Student: The target is a polyketide cyclase/dehydrase from Microthrixaceae.

Target sequence: MSRIELTVDVKADVASTWGVLADVGHHDRWMEDAVSIRFEGSRRSGEGTIFFAATRVGPFRTTDRMVVTEWVDEQRMAVRHEGAVTGTGVFSLEPRDGGGTTVRWSEQLEFPWWFGGPPAQVLARPFLMWVWRRNLSNLARLVDAGPAV

Starting minibinder sequence: GKFTKRQLQAIAAVSALIAVLEVSAETGEEFDGQDPERPLRKLSKYAKSPRAKRATAMYARALKVLKEYGDQDGELELN

Backbone model:
């Protein structure tokens, strides 16, 4: 199992930062590898929200079913990956002394045996960290550009 | 030769990466990981260069062994 954990500090307060993060249907605004997000059912937020995330990285693409397993407003969102690539992603927010927010993004992923399983996870790790660090930088820019009122 | 399950997975990963990068550079084809047969079938169809063909063949051989014997402990034969 490959584990990746990254953080970014943003100037926006927790409520504003959460507003962007909690808007699951528009995660493609800051996730460059996200092609589309399509919900299953009517739920759009909170625990039990289900969505399909289509992603593309270079010549590779996947569509994975995602289930929100934990949702604590302005604090934490956990998402389980279901499909070919499995795992868990967690976003957590903490206010910073003096203002602003620290966003933490943790991912644990398991590759299927036909993708090379654990060895492929190790080989891919530096590249995945680069992709997700870029996504977090985009999130910071989006949040700090001033969300719509 | 004989390889552990982890070594066969590494062979599959490297072989697939080489083949996908070669075929994608030549053709622009994209590859979907939803099941093992679609990517391999596409690689087999579009691989033109000797390097892409060799990598595709190695991927196919490693996958076959992993599919048939992947839950077994010990060493696995790759031909």
């Amino acid at each position: 199992m490959s584990r990746i954990e990254l953080t970014v500090d943003v100037k926006a307060d927790v409520a504003s930062t959460w507003g962007v993060l909690a808007d699951v249907g528009h995660h493609d605004r800051w996730m460059e590898d996200a092609v589309s997000i399509r919900f299953e059912g009517s739920r759009r937020s909170g625990e039990g929200t289900i969505f399909f995330a289509a992603t593309r990285v270079g010549p590779f693409r996947t569509t994975d079913r995602m289930v929100v397993t934990e949702w604590v407003d302005e604090q934490r969102m956990a998402v389980r990956h279901e499909g070919a690539v499995t795992g868990t992603g967690v976003f957590s927010l903490e206010p910073r002394d003096g203002g602003g927010t620290t966003v933490r993004w943790s991912e644990q992923l398991e590759f299927p045996w036909w993708f090379g399983g654990p060895p492929a996870q190790v080989l891919a790790r530096p590249f995945l960290m680069w992709v997700w660090r870029r996504n977090l930088s985009n999130l910071a820019r989006l949040v700090d550009a001033g969300p719509a009122v | 030769g004989k390889f552990t399950k982890r070594q066969l997975q590494a062979i599959a990963a490297v072989s697939a990466l080489i083949a996908v990068l070669e075929v994608s550079a030549e053709t622009g084809e994209e590859f979907d990981g939803q099941d093992p047969e679609r990517p391999l079938r596409k690689l087999s169809k579009y691989a033109k260069s000797p390097r892409a063909k060799r990598a595709t063949a190695m991927y196919a051989r490693a996958l076959k062994v992993l599919k048939e014997y992947g839950d077994q402990d010990g060493e696995l034969e790759l031909n």

Tutor: All structures and binding effects here are computational predictions, with no experimental measurements behind them.

Student: What does F31→L + L66→F do to the starting binder?

Tutor: Predicted binding is reduced. In the parent, loop residue F31 forms backbone hydrogen bonds with the target's P59 and R61, while L66 in helix 3 rests against the target's W113. The variant cannot be placed reliably on the target, so its contacts are unknown, and neither substitution can be blamed alone. The starting design remains the parent.

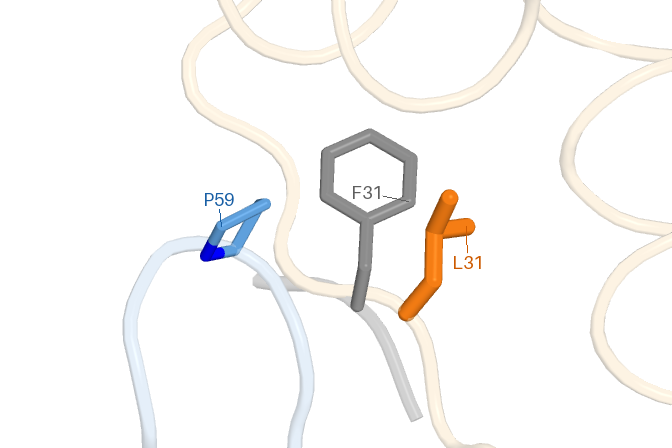
F31→L near target P59, with the old side chain in gray, the new one in orange and the target in blue. These views use one predicted model apiece and draw its polar contacts as dashes; some don't hold up in repeat predictions, and the text doesn't count them.

Student: How about Q9→I + D32→E?

Tutor: This pair also reduces predicted binding and is dropped. The binder's Q9, in helix 1, lies against target G116 and P119, and its loop residue D32 only grazes target R61. There is no trustworthy model of the bound variant to show what the branched isoleucine or the longer acid does.

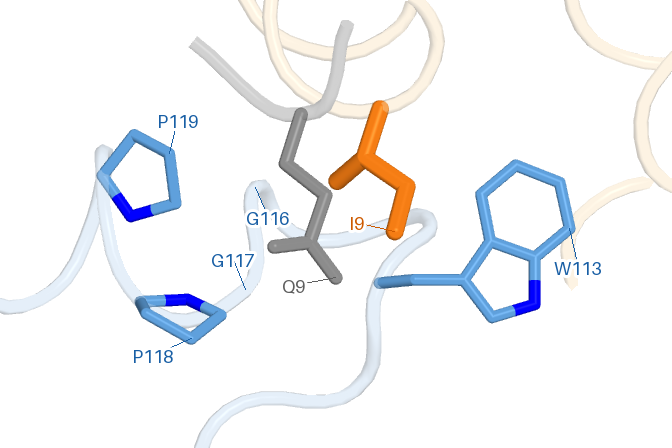
Q9→I beside target W113 and G116 through P119.

Student: What happens with G33→I?

Tutor: Predicted binding is greatly improved. Glycine in this binder loop offers just a backbone hydrogen bond to target W114. Isoleucine keeps it, adds backbone pairing with target R61, and fits its side chain against target T62 and F115. The binder's neighboring Q34 also comes into contact with T62. A branched hydrophobic side chain probably fills space that glycine leaves empty, and may steady the loop along the target's strand. This variant becomes the parent.

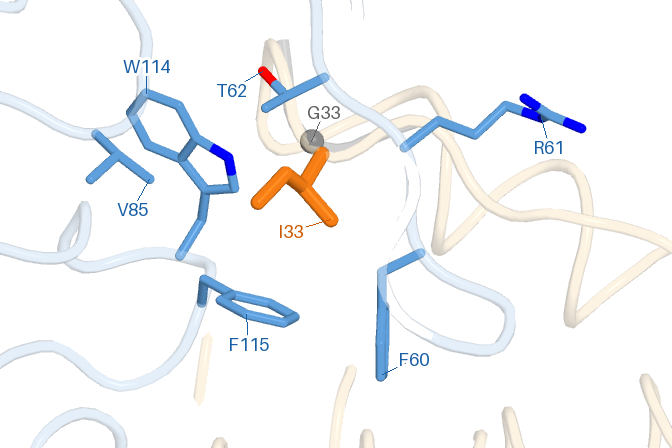
G33→I among target F60, R61, T62, V85, W114 and F115.

Student: And Q9→I + Q34→V on that parent?

Tutor: Predicted binding is reduced, so both glutamines stay. The binder's Q34 touches target T62 and T63 and hydrogen-bonds to the T63 backbone. Valine has no polar side-chain group and hardly reaches that surface. Meanwhile, binder position 9 trades target G116 and P119 for W113, and the binder's A10 and A13 lose touch with target P119 and A120. Either the missing hydrogen bond or the looser seating of helix 1 could account for the loss.

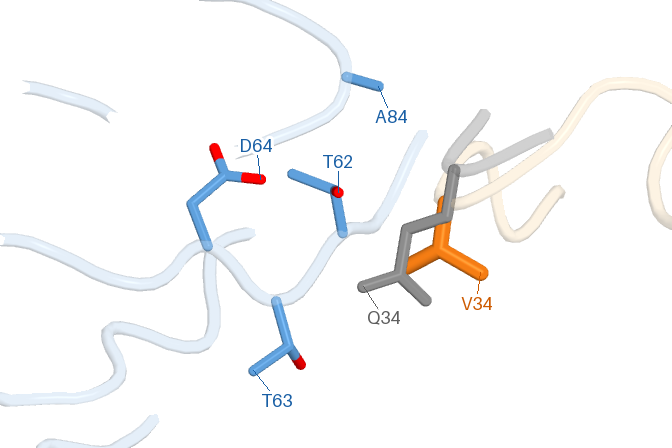
Q34→V beside target T62, T63, D64 and A84.

Student: What does L63→Y do in helix 3?

Tutor: It reduces predicted binding and is not kept. Both leucine and tyrosine lie against target W113 and W114. Elsewhere, the binder's F31 and I33 gain contact with target F60, and its Q34 exchanges packing against target T62 for a hydrogen bond. However, binder A10 and A13 come away from target P119 and A120. The larger ring may shift how the binder sits, at the expense of helix 1.

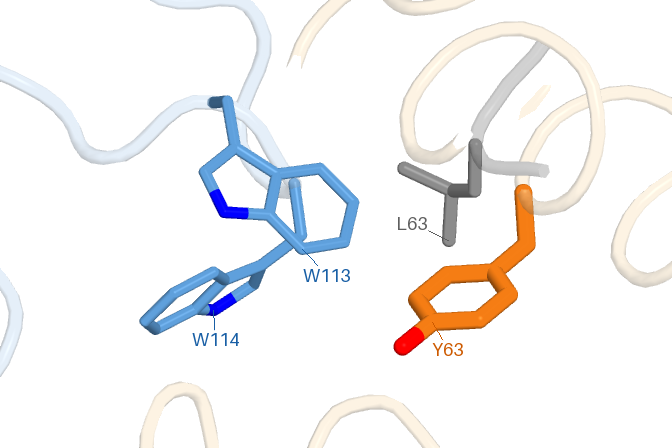
L63→Y next to target W113 and W114.

Student: And L63→F at the same position?

Tutor: Here predicted binding is greatly reduced. Phenylalanine keeps leucine's contact with target W113 but loses W114. The binder loop makes the same gains as with tyrosine, while A10 and A13 again lose their contacts, and binder S24 also leaves target P59. Leucine seems to fit the tryptophan pair better than this rigid ring does, and it stays.

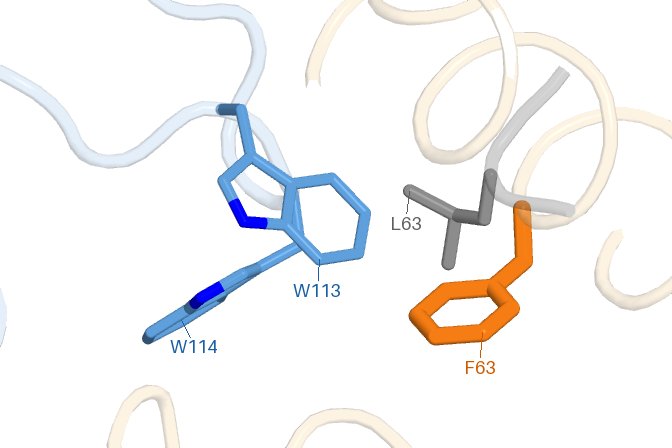
L63→F next to target W113 and W114.

Student: What comes of I33→H + P36→N?

Tutor: Predicted binding is sharply reduced, and the parent stands. The binder's I33 nestles against target T62 and F115, and its P36, in helix 2, meets target W113 and W114. The variant's placement is too uncertain to read contacts from. Putting polar side chains against this largely hydrophobic surface is a plausible cost, though the effects of the two substitutions cannot be separated.

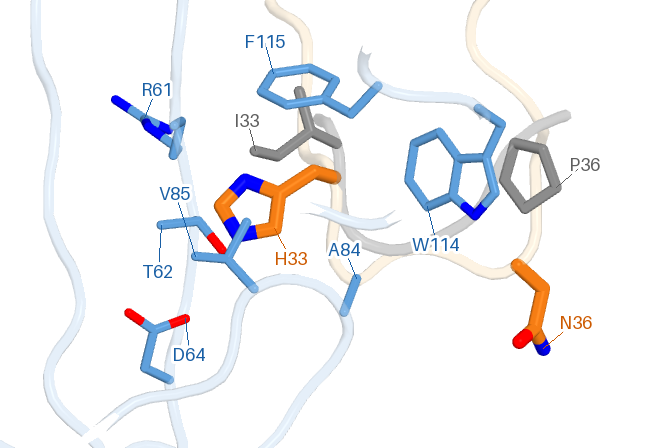
I33→H + P36→N with target R61, T62, D64, A84, V85, W114 and F115.

Student: How does A16→L + P39→M fare?

Tutor: It improves predicted binding. Neither A16 in helix 1 nor P39 in helix 2 has a lasting contact with the target. L16 now reaches target F60 and F115, whereas M39 only brushes target W114. Binder F31 and I33 gain contact with F60 too, and I33 with target A84. In exchange, binder L17, Q34 and P36 stop packing against target F60, T62 and W113, respectively. Leucine filling space beside the aromatic rings is an attractive explanation, but removing a proline from a helix could also help. Both substitutions go into the new parent.

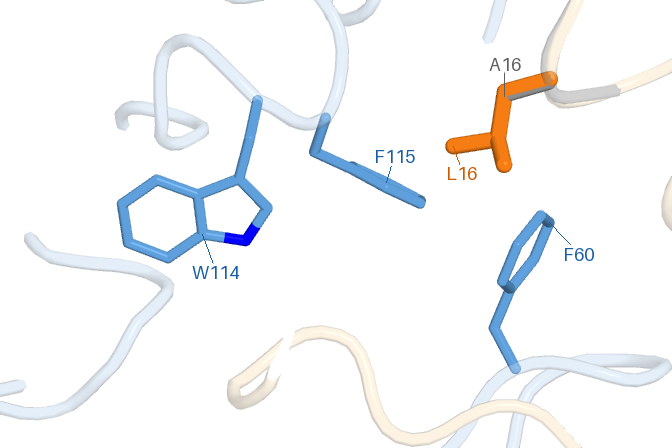
A16→L near target F60, W114 and F115.

Student: What about Q9→M?

Tutor: Predicted binding is essentially unchanged. Methionine keeps glutamine's contacts with target G116 and P119 and extends to W113 and P118. Touching more of the target brings no evident benefit here, so the parent keeps Q9.

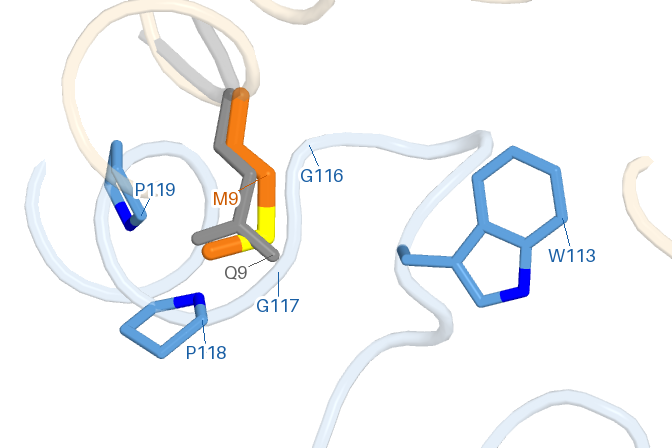
Q9→M beside target W113 and G116 through P119.

Student: What is the effect of S44→L + L63→Y?

Tutor: The pair leaves predicted binding about the same and is not carried forward. Binder position 44, in helix 2, makes no consistent target contact as serine or leucine. Y63 meets target W113 and W114 as leucine does, while binder F31 loses its contact with target F60.

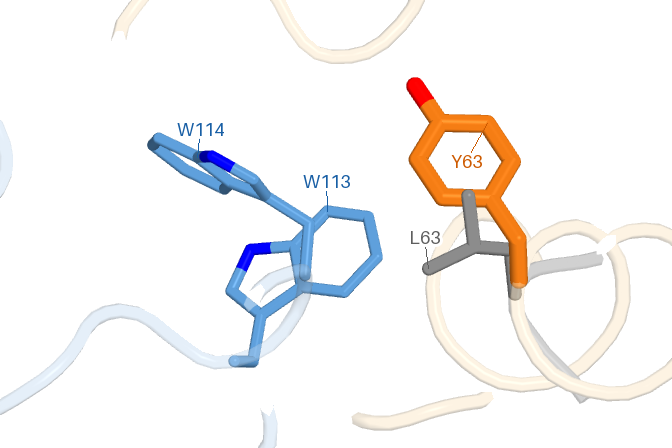
L63→Y alongside target W113 and W114.

Student: And L66→M?

Tutor: Predicted binding is unchanged. Either side chain leans on target W113 from helix 3, which suggests that a flexible hydrophobic residue of similar size can do the same job. L66 stays.

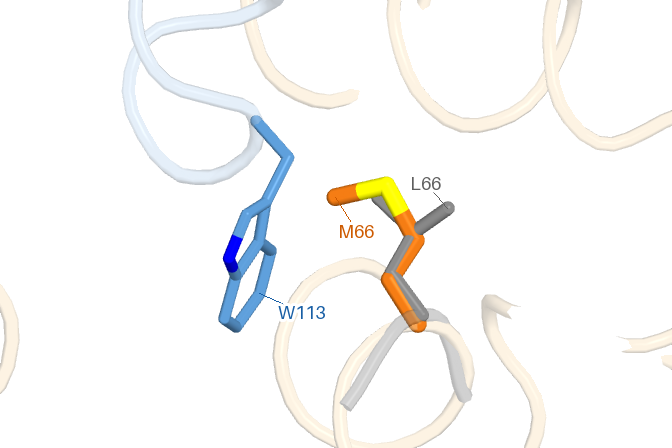
L66→M beside target W113.

Student: What does R6→L + Q9→E do?

Tutor: There is no appreciable change in predicted binding. In helix 1, R6 touches target P118 and P119, and leucine retains only P119. E9 keeps glutamine's contacts with target G116 and P119, and binder L17 picks up target L123. Proline and glycine offer no charged partner, which may be why the shift in charge matters little. The parent is retained.

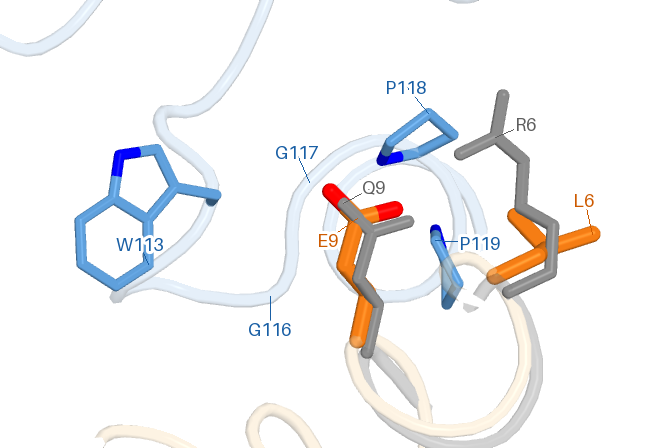
R6→L + Q9→E near target W113 and G116 through P119.

Student: How does V20→Q compare?

Tutor: Predicted binding is reduced, so valine stays. Both residues sit against target P59 and F60 from helix 1, and the contacts alone do not explain the difference. A likely cost is that glutamine's amide gives up water to lie on a nonpolar patch, with no hydrogen bond to the target in return.

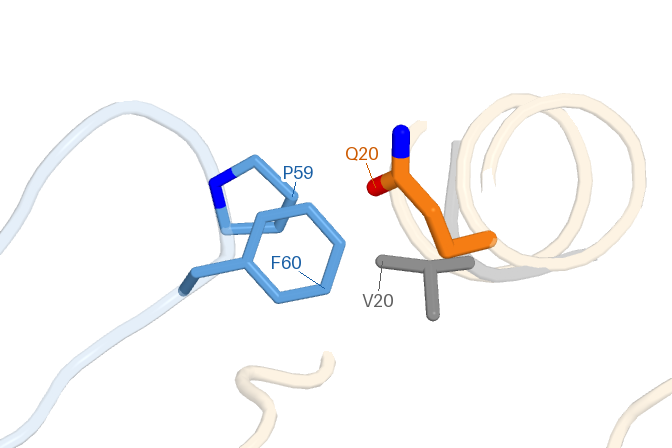
V20→Q beside target P59 and F60.

Student: What happens with I33→F?

Tutor: That reduces predicted binding. Phenylalanine preserves isoleucine's backbone hydrogen bonds and its contacts with target F60, T62, A84 and F115, and also reaches V85. But binder E30 no longer lies along target R61, and binder F31 loses target F60. The ring may be too bulky for the rest of the loop to settle, and I33 is kept.

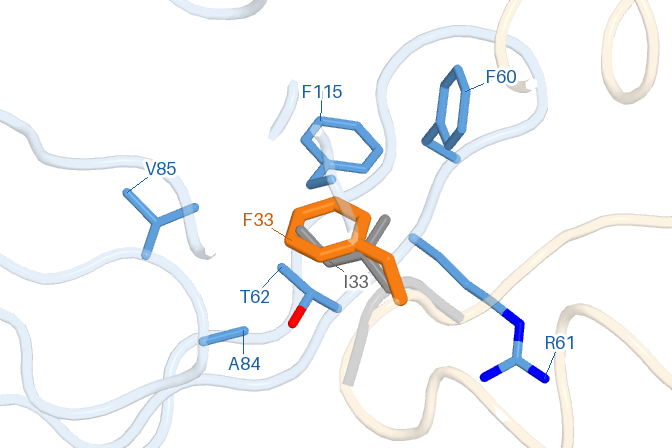
I33→F among target F60, R61, T62, A84, V85 and F115.

Student: And Q34→N next door?

Tutor: Predicted binding is about the same. Glutamine hydrogen-bonds to target T62, D64 and the T63 backbone, and touches A84. The shorter asparagine loses D64 but keeps the bonds to T62 and T63 and adds one to the A84 backbone. Either amide appears able to satisfy this polar patch. The parent keeps Q34.

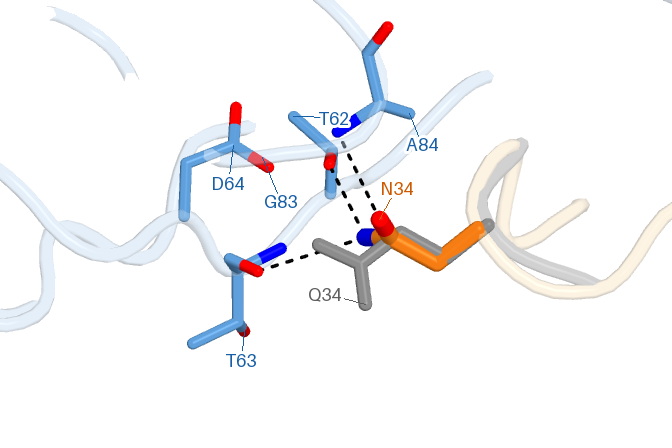
Q34→N with target T62, T63, D64, G83 and A84.

Student: What does L63→Y do alone on the current parent?

Tutor: It leaves predicted binding unchanged and is not adopted. Tyrosine maintains leucine's contacts with target W113 and W114, and binder F31 loses target F60. The same substitution reduces predicted binding in the parent lacking L16 and M39, but here binder A10 and A13 hold their contacts. Perhaps helix 1 is now better anchored, so the ring is easier to accommodate.

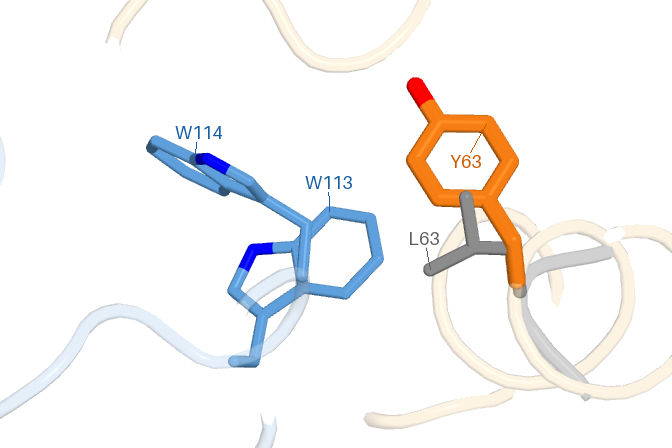
L63→Y with target W113 and W114.

Student: What about Q34→R + P36→Y?

Tutor: Predicted binding is greatly reduced, and the parent stays. Its Q34 supplies hydrogen bonds to target T62, T63 and D64, and its P36 sits against target W114. No dependable bound arrangement emerges for the variant. Both replacements are larger and might crowd the interface, but there are no reliable contacts to confirm this.

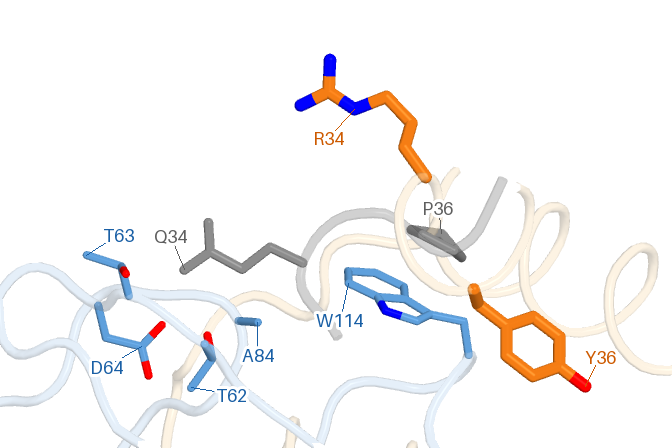
Q34→R + P36→Y, laid onto the parent's pose, with target T62, T63, D64, A84 and W114.

Student: Which design is best overall?

Tutor: The one carrying A16→L + G33→I + P39→M. Its predicted binding is greatly improved over the start, and its interface is modelled with confidence.

Final sequence: GKFTKRQLQAIAAVSLLIAVLEVSAETGEEFDIQDPERMLRKLSKYAKSPRAKRATAMYARALKVLKEYGDQDGELELN

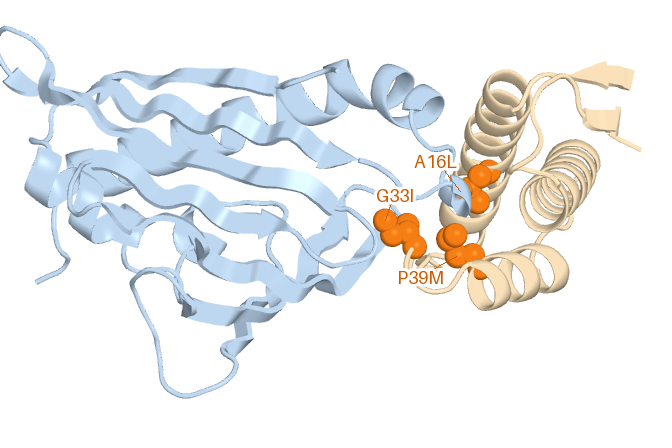
The whole final complex, with the target in pale blue, the binder in pale orange and the side chains that differ from the start as orange spheres.

Student: So what does this target want from a binder?

Tutor: The predictions favor a binder loop that pairs its backbone with target P59 and R61 and places a branched hydrophobic side chain among target F60, T62, A84 and F115. Isoleucine at binder position 33 has the clearest support, outperforming both glycine and phenylalanine. Beside it, an amide at 34, either glutamine or asparagine, hydrogen-bonds to the target's strand. In the final model, binder E30 forms salt bridges with target R56 and R61, and binder D32 with R61.

Around that loop, the predictions favor nonpolar side chains of moderate size. Binder L16 covers target F60 and F115, although its benefit is seen only together with M39, and binder V20 covers target P59 and F60. Target W113 and W114 are cradled by the binder's P36, L63, L66 and K67, with binder Y59 hydrogen-bonding to the W114 backbone. Methionine serves equally at binder position 66, and positions 6 and 9 tolerate some variety.

The predictions argue against glutamine at binder position 20 and aromatic rings at 33 or 63, where tyrosine at 63 is neutral at best. They also disfavor the variants that replace P36 or F31, put isoleucine at 9, or remove the amide at 34, though each of those warnings rests on paired substitutions.